# Recognising a helix-and-strand surface on a SnoaL-like protein

A surface that mixes charged side chains, nonpolar patches and exposed backbone poses a chemical problem: a partner must compensate for the water it displaces from each. The site on this SnoaL-like domain-containing protein presented all three, where helices met the edge of a strand.

Target sequence: MTEVTRERVEAAYRALGSGDRARILEYYSEDLRWLVPGNHPLAGWYESLDAFLELMGQTHKLTGGTFRMELEAVLTGPDCSADVCRNTALRDGADPASGSPYERMDYPVFHFMKWRDGRIVEGRDGLFGDTASAFSQFWAPFAPDGTRRDR

Starting minibinder, 70 residues: SPKEVFDFSELAAYLFVLELEKDPEIKEFLKNSDVKEAEKFVEENRDYIEGDGYDPDTVLEAIKIRYGKN

A model of the two together, with the target as the first chain:
């Protein structure tokens, strides 16, 4: 039985970032379910690995390639993990100096994951307090001045 | 220990290549092209690739990986 460790969580995120499906399948189940919380267009359950990968591609596109996850801490159990990342991003086309919650992400995001046979089978993002509102604003289809975005 | 930062640009580029190959003519071209032909393809479509939010050099690397080019 493969133990859930910080090192395995890190390896999963490296595999995910590689785009290599064979590597990704070493750490993620093909029938993965992932929950993105909040009141925004990206919110909801993603009911397969392929749907989750498409979500990741969309987050890259919406942020012009600036989305980063800095892994800060990992807690593990026999079949689960909880980690916190500092997530940073700028909406595509935004002023690099913007501090607007509609344009800039810079706050902790938690990831709660269930593992089976060394693979993630279910995950969810965790956002608390003011960051829950900021997260929904960041993905909202509006600029800070209230105009609607195409993306 | 140092905190690891994860970047998903390679994943995004790979997904973009998988989307391109849904067109069977593009798939056949990419499968049969050499590195210089793949480079030319990426350069000819640079504005489209960048306009869709992808880095052309990363897309080229994804093509090389996807189709085994050296």

All structures and binding effects came from computer modelling of the interface, and none was measured. Each step applied one or two swaps to the reference, the best design up to that point, and only improvements were carried forward.

## The loop along the target strand

The binder's N-terminal loop ran beside a target strand, with backbone hydrogen bonds from Glu4 to target Leu71 and from Phe6 to target Met69. Its first helix lay against the target's helices.

The first step, D7T, was predicted to weaken binding. Binder Asp7 had formed a salt bridge with target Arg68, which neutral threonine could not reproduce. The variant could not be placed reliably, so the lost charge pair remained only a plausible cause.

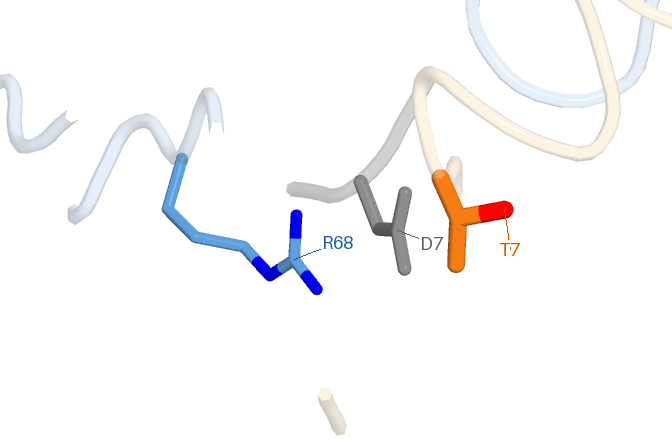
D7T laid onto the reference pose near target Arg68, with the old side chain gray, the new one orange and the target blue. Throughout, dashed lines are the polar contacts of just the one model drawn; the description keeps to bonds found in a majority of the models.

With K3H, the modelled interface improved. Binder Lys3 had rested against target Glu70 and Glu72, and histidine kept those contacts while reaching Leu71 and hydrogen-bonding to Glu70. The compact ring may have suited the strand in this setting, and His3 entered the reference.

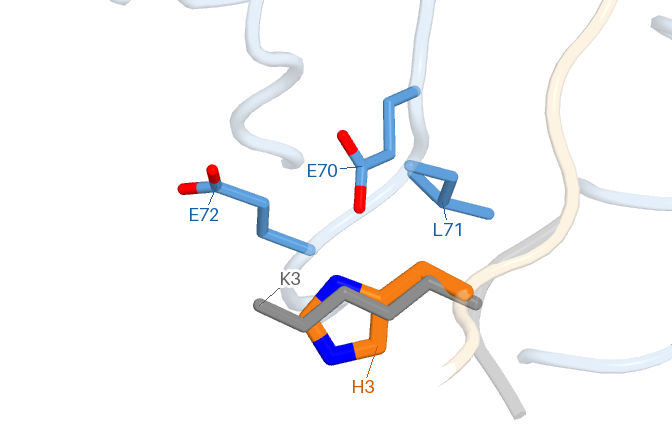
K3H beside target Glu70, Leu71 and Glu72.

E4Y was predicted to be harmful. Binder Glu4 had formed a salt bridge with target Arg14, although it also lay near the like charge of target Glu10. No dependable pose emerged for the tyrosine variant, leaving the cause uncertain.

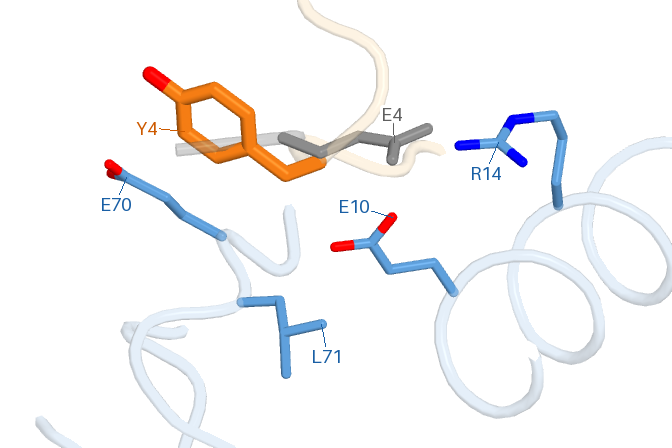
E4Y with target Glu10, Arg14, Glu70 and Leu71.

The E4G variant was also predicted to bind more weakly. Glycine kept the backbone hydrogen bond to target Leu71 but gave up contact with Arg14. Its flexibility may have made the loop more costly to hold in an extended shape.

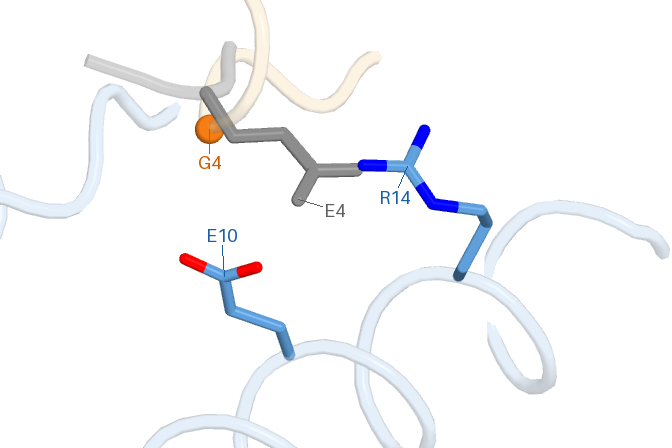
E4G near target Glu10 and Arg14.

## The first helix and the loop's aromatic residues

L18E, in the binder's first helix, was predicted to strengthen binding and was retained. Neither side chain touched the target steadily at this step, although binder Leu11 gained contact with target Leu16. Glutamate may have suited an exposed position better, but the contacts offered no direct explanation.

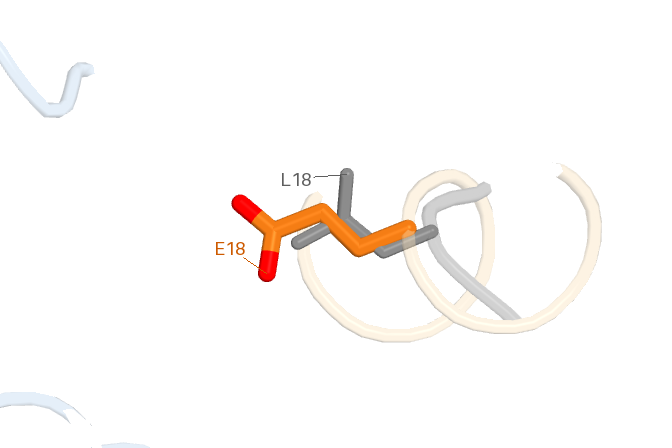
L18E, with no target residue close enough to be drawn.

When F6V and A12Y were made together, the modelled interface deteriorated. Binder Phe6 had lain against target Tyr13, Arg14, Met69 and Leu71; valine kept Tyr13 and Met69, including the backbone bond. Tyr12 met target His60, as alanine had. Binder His3, Glu4 and Val5 also lost packing, and this step could not apportion blame between the swaps.

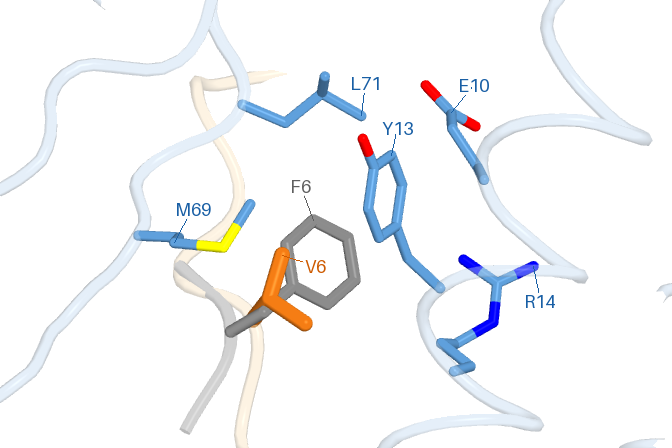
F6V among target Glu10, Tyr13, Arg14, Met69 and Leu71.

F6S was predicted to weaken binding greatly, and the variant's position on the target was uncertain. Small, polar serine presumably could not replace a ring that had spanned the gap from target Tyr13 and Arg14 to the strand.

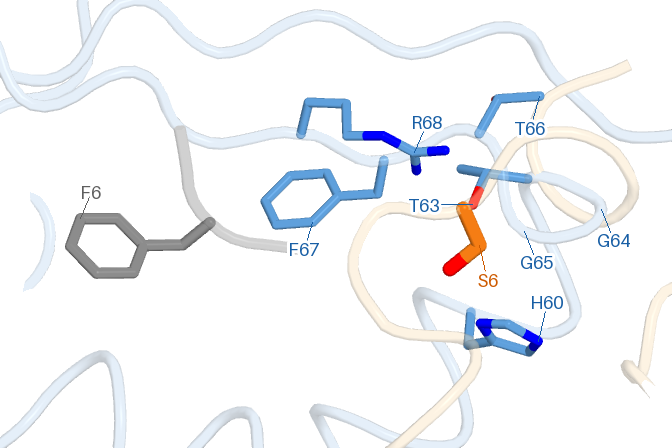
F6S laid onto the reference pose, with target His60 and Thr63 through Arg68.

A12Q, in the first helix, was predicted to be harmful. Glutamine preserved alanine's contact with target His60 and added a hydrogen bond to the backbone of target Met56. That bond perhaps failed to repay the cost of confining and desolvating a longer, polar side chain.

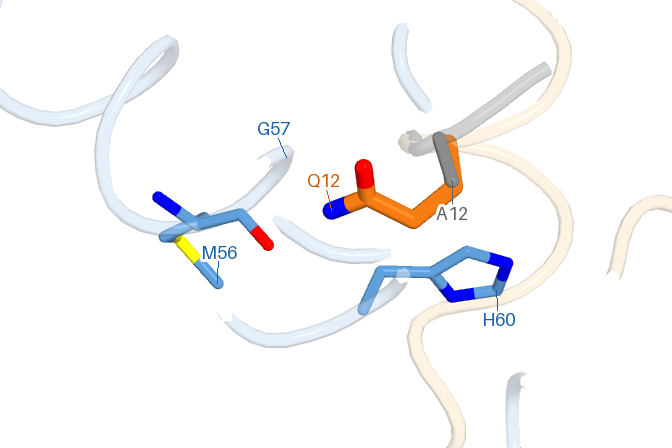
A12Q beside target Met56, Gly57 and His60.

Made alone, F6V gave a design predicted to bind more weakly. Valine held the backbone bond to target Met69 but packed only against Tyr13. The salt bridge from binder Asp7 to target Arg68 disappeared, as did the contact of binder Leu11 with target Leu16. Nonpolar character without the ring's reach was apparently insufficient.

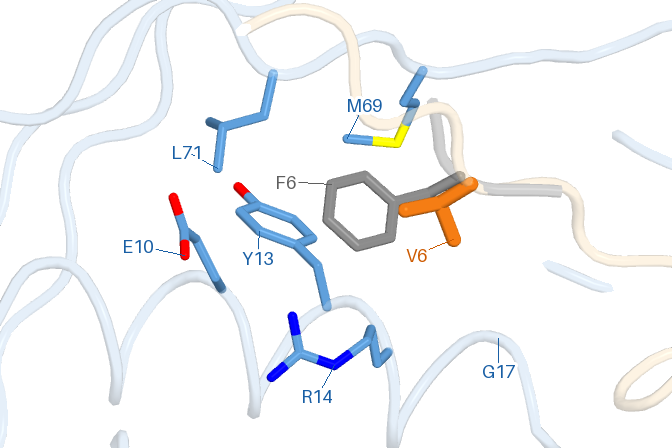
F6V with target Tyr13, Arg14, Gly17, Met69 and Leu71.

The loop swap F8L was predicted to be harmless, but offered no gain and was not kept. Leucine retained target Met56 and Phe67 while exchanging Leu16, Gly17 and Met69 for Thr59 and His60, and binder Asp7 lost its salt bridge. The new packing may have offset these losses.

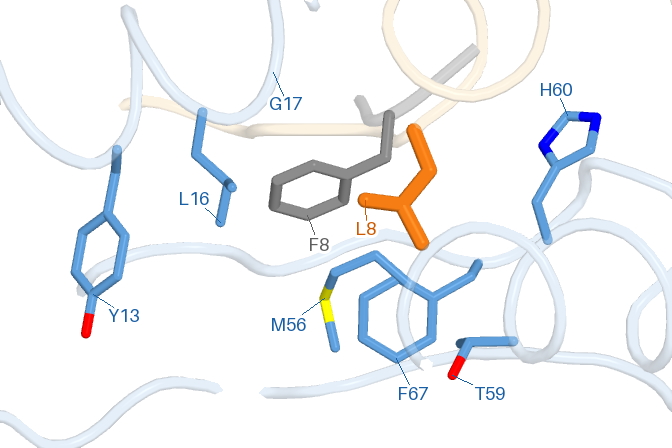
F8L among target Leu16, Gly17, Met56, Thr59, His60 and Phe67.

## The helical rim and the adjoining loop

The design carrying both E10L and D52E was predicted to bind more tightly and became the reference. Binder position 10 touched target Ser18 before and after, while position 52, in the third helix, only grazed target Lys61. Binder Phe6 lost its packing against target Met69, and Leu11 its backbone bond to target Gly17. These changes did not explain the gain, and neither swap could be credited alone.

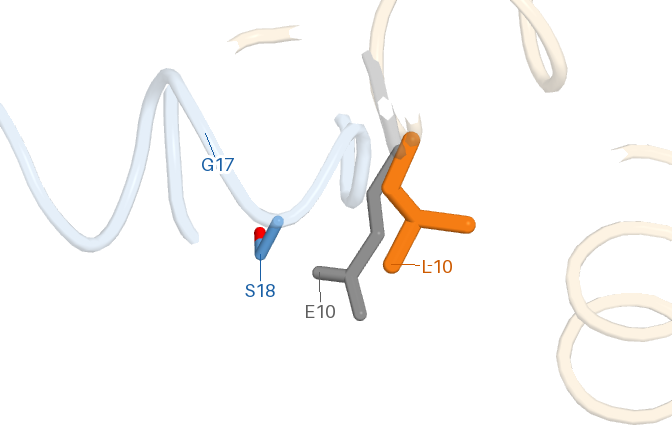
E10L beside target Gly17 and Ser18.

The reversal H3K left the modelled interface about as good as before, so His3 stayed. Lysine kept target Glu70 and Glu72 but lost Leu71, while binder Phe6 regained packing against target Met69. Histidine lacked its hydrogen bond to Glu70 in this reference, suggesting that its earlier advantage depended on context.

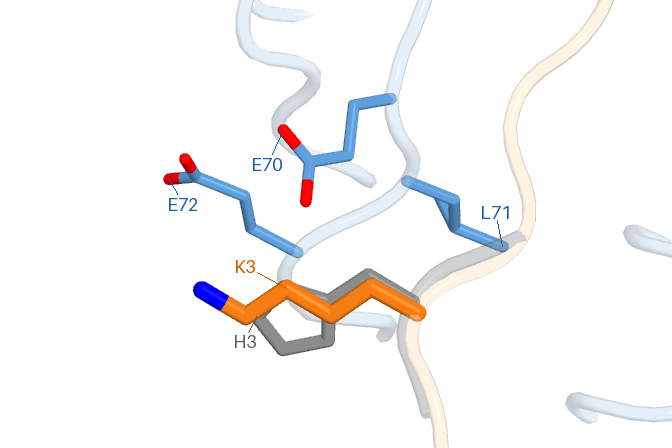
H3K with target Glu70, Leu71 and Glu72.

Repeated on this reference, F6V was again predicted to weaken binding. Valine retained target Tyr13 and the backbone bond to Met69 but lost Arg14 and Leu71. No contacts were lost elsewhere, which strengthened the inference that the ring's own packing mattered.

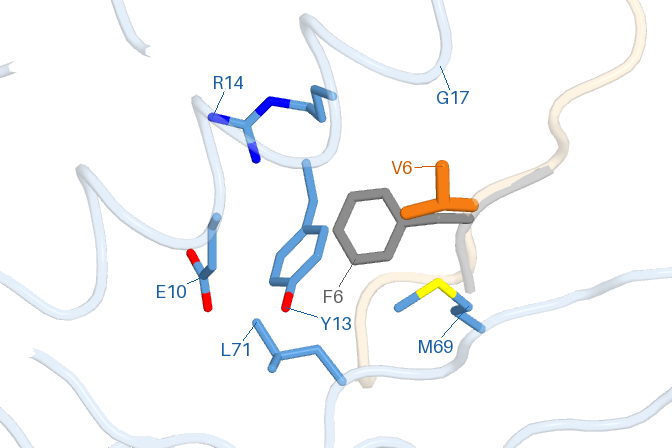
F6V near target Tyr13, Arg14, Gly17, Met69 and Leu71.

With E4Y on this reference, the modelled interface deteriorated. Tyrosine maintained the backbone bond to target Leu71 but not glutamate's interactions with Arg14, and binder His3 lost target Leu71 and Glu72. The bulky ring may have disturbed the seating of the loop.

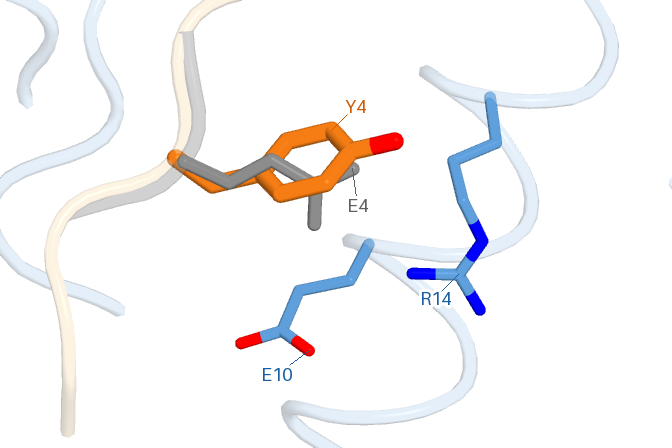
E4Y beside target Glu10 and Arg14.

Y14A, in the first helix, was predicted to be helpful and was carried forward. Alanine touched target Gly19 just as tyrosine had, and binder Phe6 recovered its packing against target Met69. A methyl group possibly let the helix settle more comfortably against this target loop.

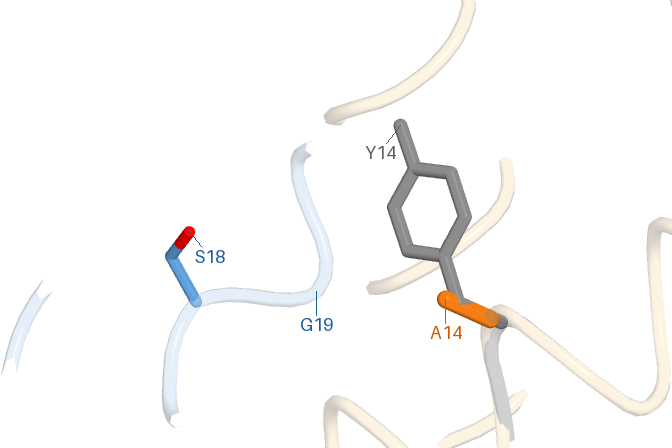
Y14A against target Ser18 and Gly19.

## The strand edge and the nonpolar patch

E4A left predicted binding essentially unchanged and was not adopted. Alanine kept the backbone bond to target Leu71 but lost the salt bridge and packing with Arg14, and binder Phe6 no longer packed against target Met69. The salt bridge thus appeared dispensable here, making flexibility and bulk the likelier faults of glycine and tyrosine, respectively.

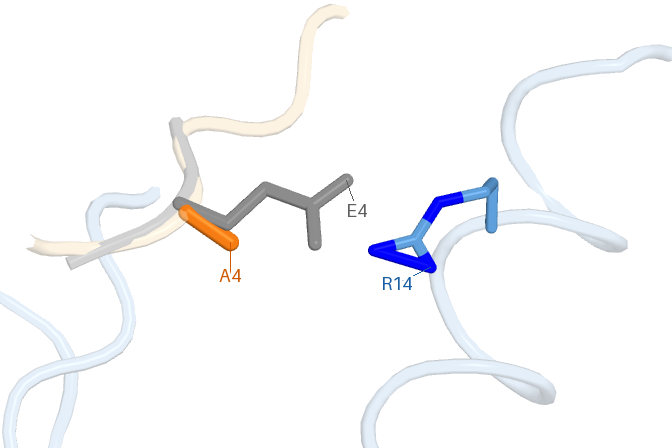
E4A near target Arg14.

Together, F6E and L11V were predicted to be very harmful. Glu6 retained target Tyr13, Arg14 and the backbone bond but lost packing against Met69 and Leu71. Binder Leu11 had covered target Leu16, Gly19, Leu53 and Met56, whereas valine reached only Leu53. Binder His3 lost target Glu70 and Glu72, and Glu4 its backbone bond, although Leu15 gained target Glu54. A charge in nonpolar surroundings and a shortened helix side chain could both have contributed.

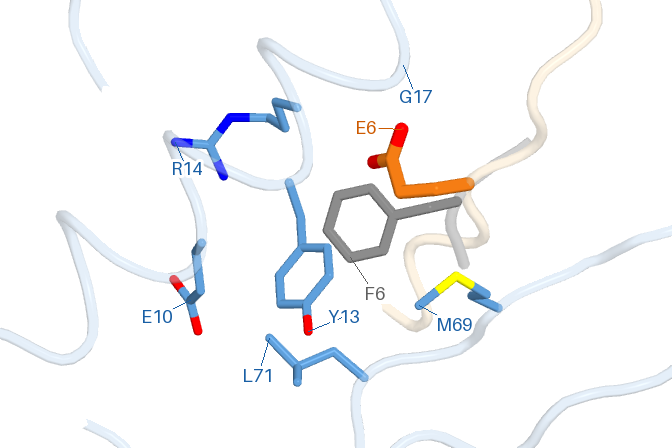
F6E among target Glu10, Tyr13, Arg14, Met69 and Leu71.

V5L was predicted to be harmless, and the reference stood. Binder Val5 had lain across target Arg68 and Glu70; leucine touched only Glu70, suggesting that the Arg68 contact contributed little.

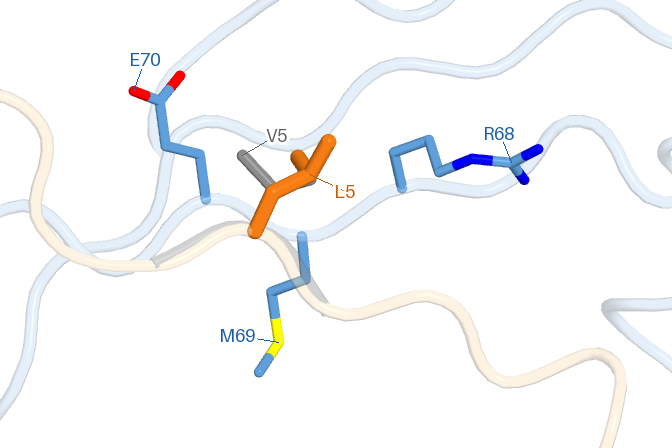
V5L beside target Arg68, Met69 and Glu70.

V5N likewise made little difference to predicted binding, and valine remained. Asparagine merely brushed target Arg68, Met69 and Glu70, so close side-chain packing seemed unnecessary at this position.

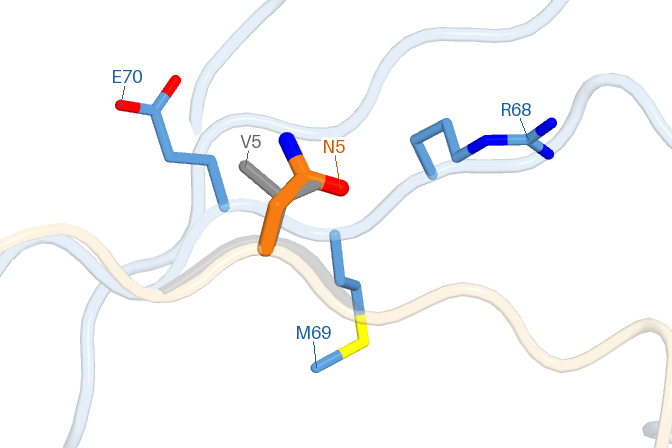
V5N beside target Arg68, Met69 and Glu70.

## The interface as a whole

The best design combined K3H, E10L, Y14A, L18E and D52E and was predicted to bind far more tightly than the starting design.

Its sequence: SPHEVFDFSLLAAALFVEELEKDPEIKEFLKNSDVKEAEKFVEENRDYIEGEGYDPDTVLEAIKIRYGKN

In its confidently modelled complex, binder Glu18 formed a salt bridge with target Arg21, and Glu52 another with target Lys61. Neither pairing had been evident when those swaps were introduced.

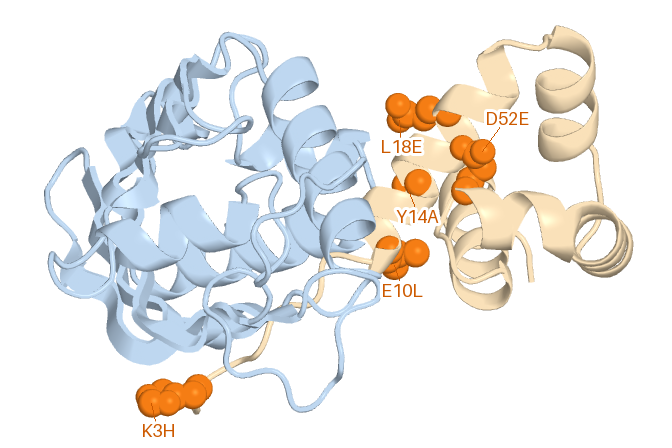
The final complex, with the target pale blue, the binder pale orange and side chains that differ from the start as orange spheres.

The predictions favored a binder loop paired through its backbone with target Met69 and Leu71, carrying a large aromatic residue at position 6 to bridge strand and helix. Every variant with a smaller, polar or charged residue there fared worse. Nonpolar residues at binder positions 8, 11 and 15 covered the patch around target Leu16, Leu53, Met56 and Phe67, with leucine an acceptable alternative at 8.

Around this core, the predictions favored aspartate at binder position 7 opposite target Arg68, alanine at 12 and 14 facing target His60 and Gly19, and glutamate at 18. Leu10 and Glu52 were supported only as a pair. Position 5 was tolerant, and histidine at 3 was at least as good as lysine. Position 4 accepted glutamate or alanine, but the models argued against glycine or tyrosine there, and against enlarging position 12 merely to gain a hydrogen bond.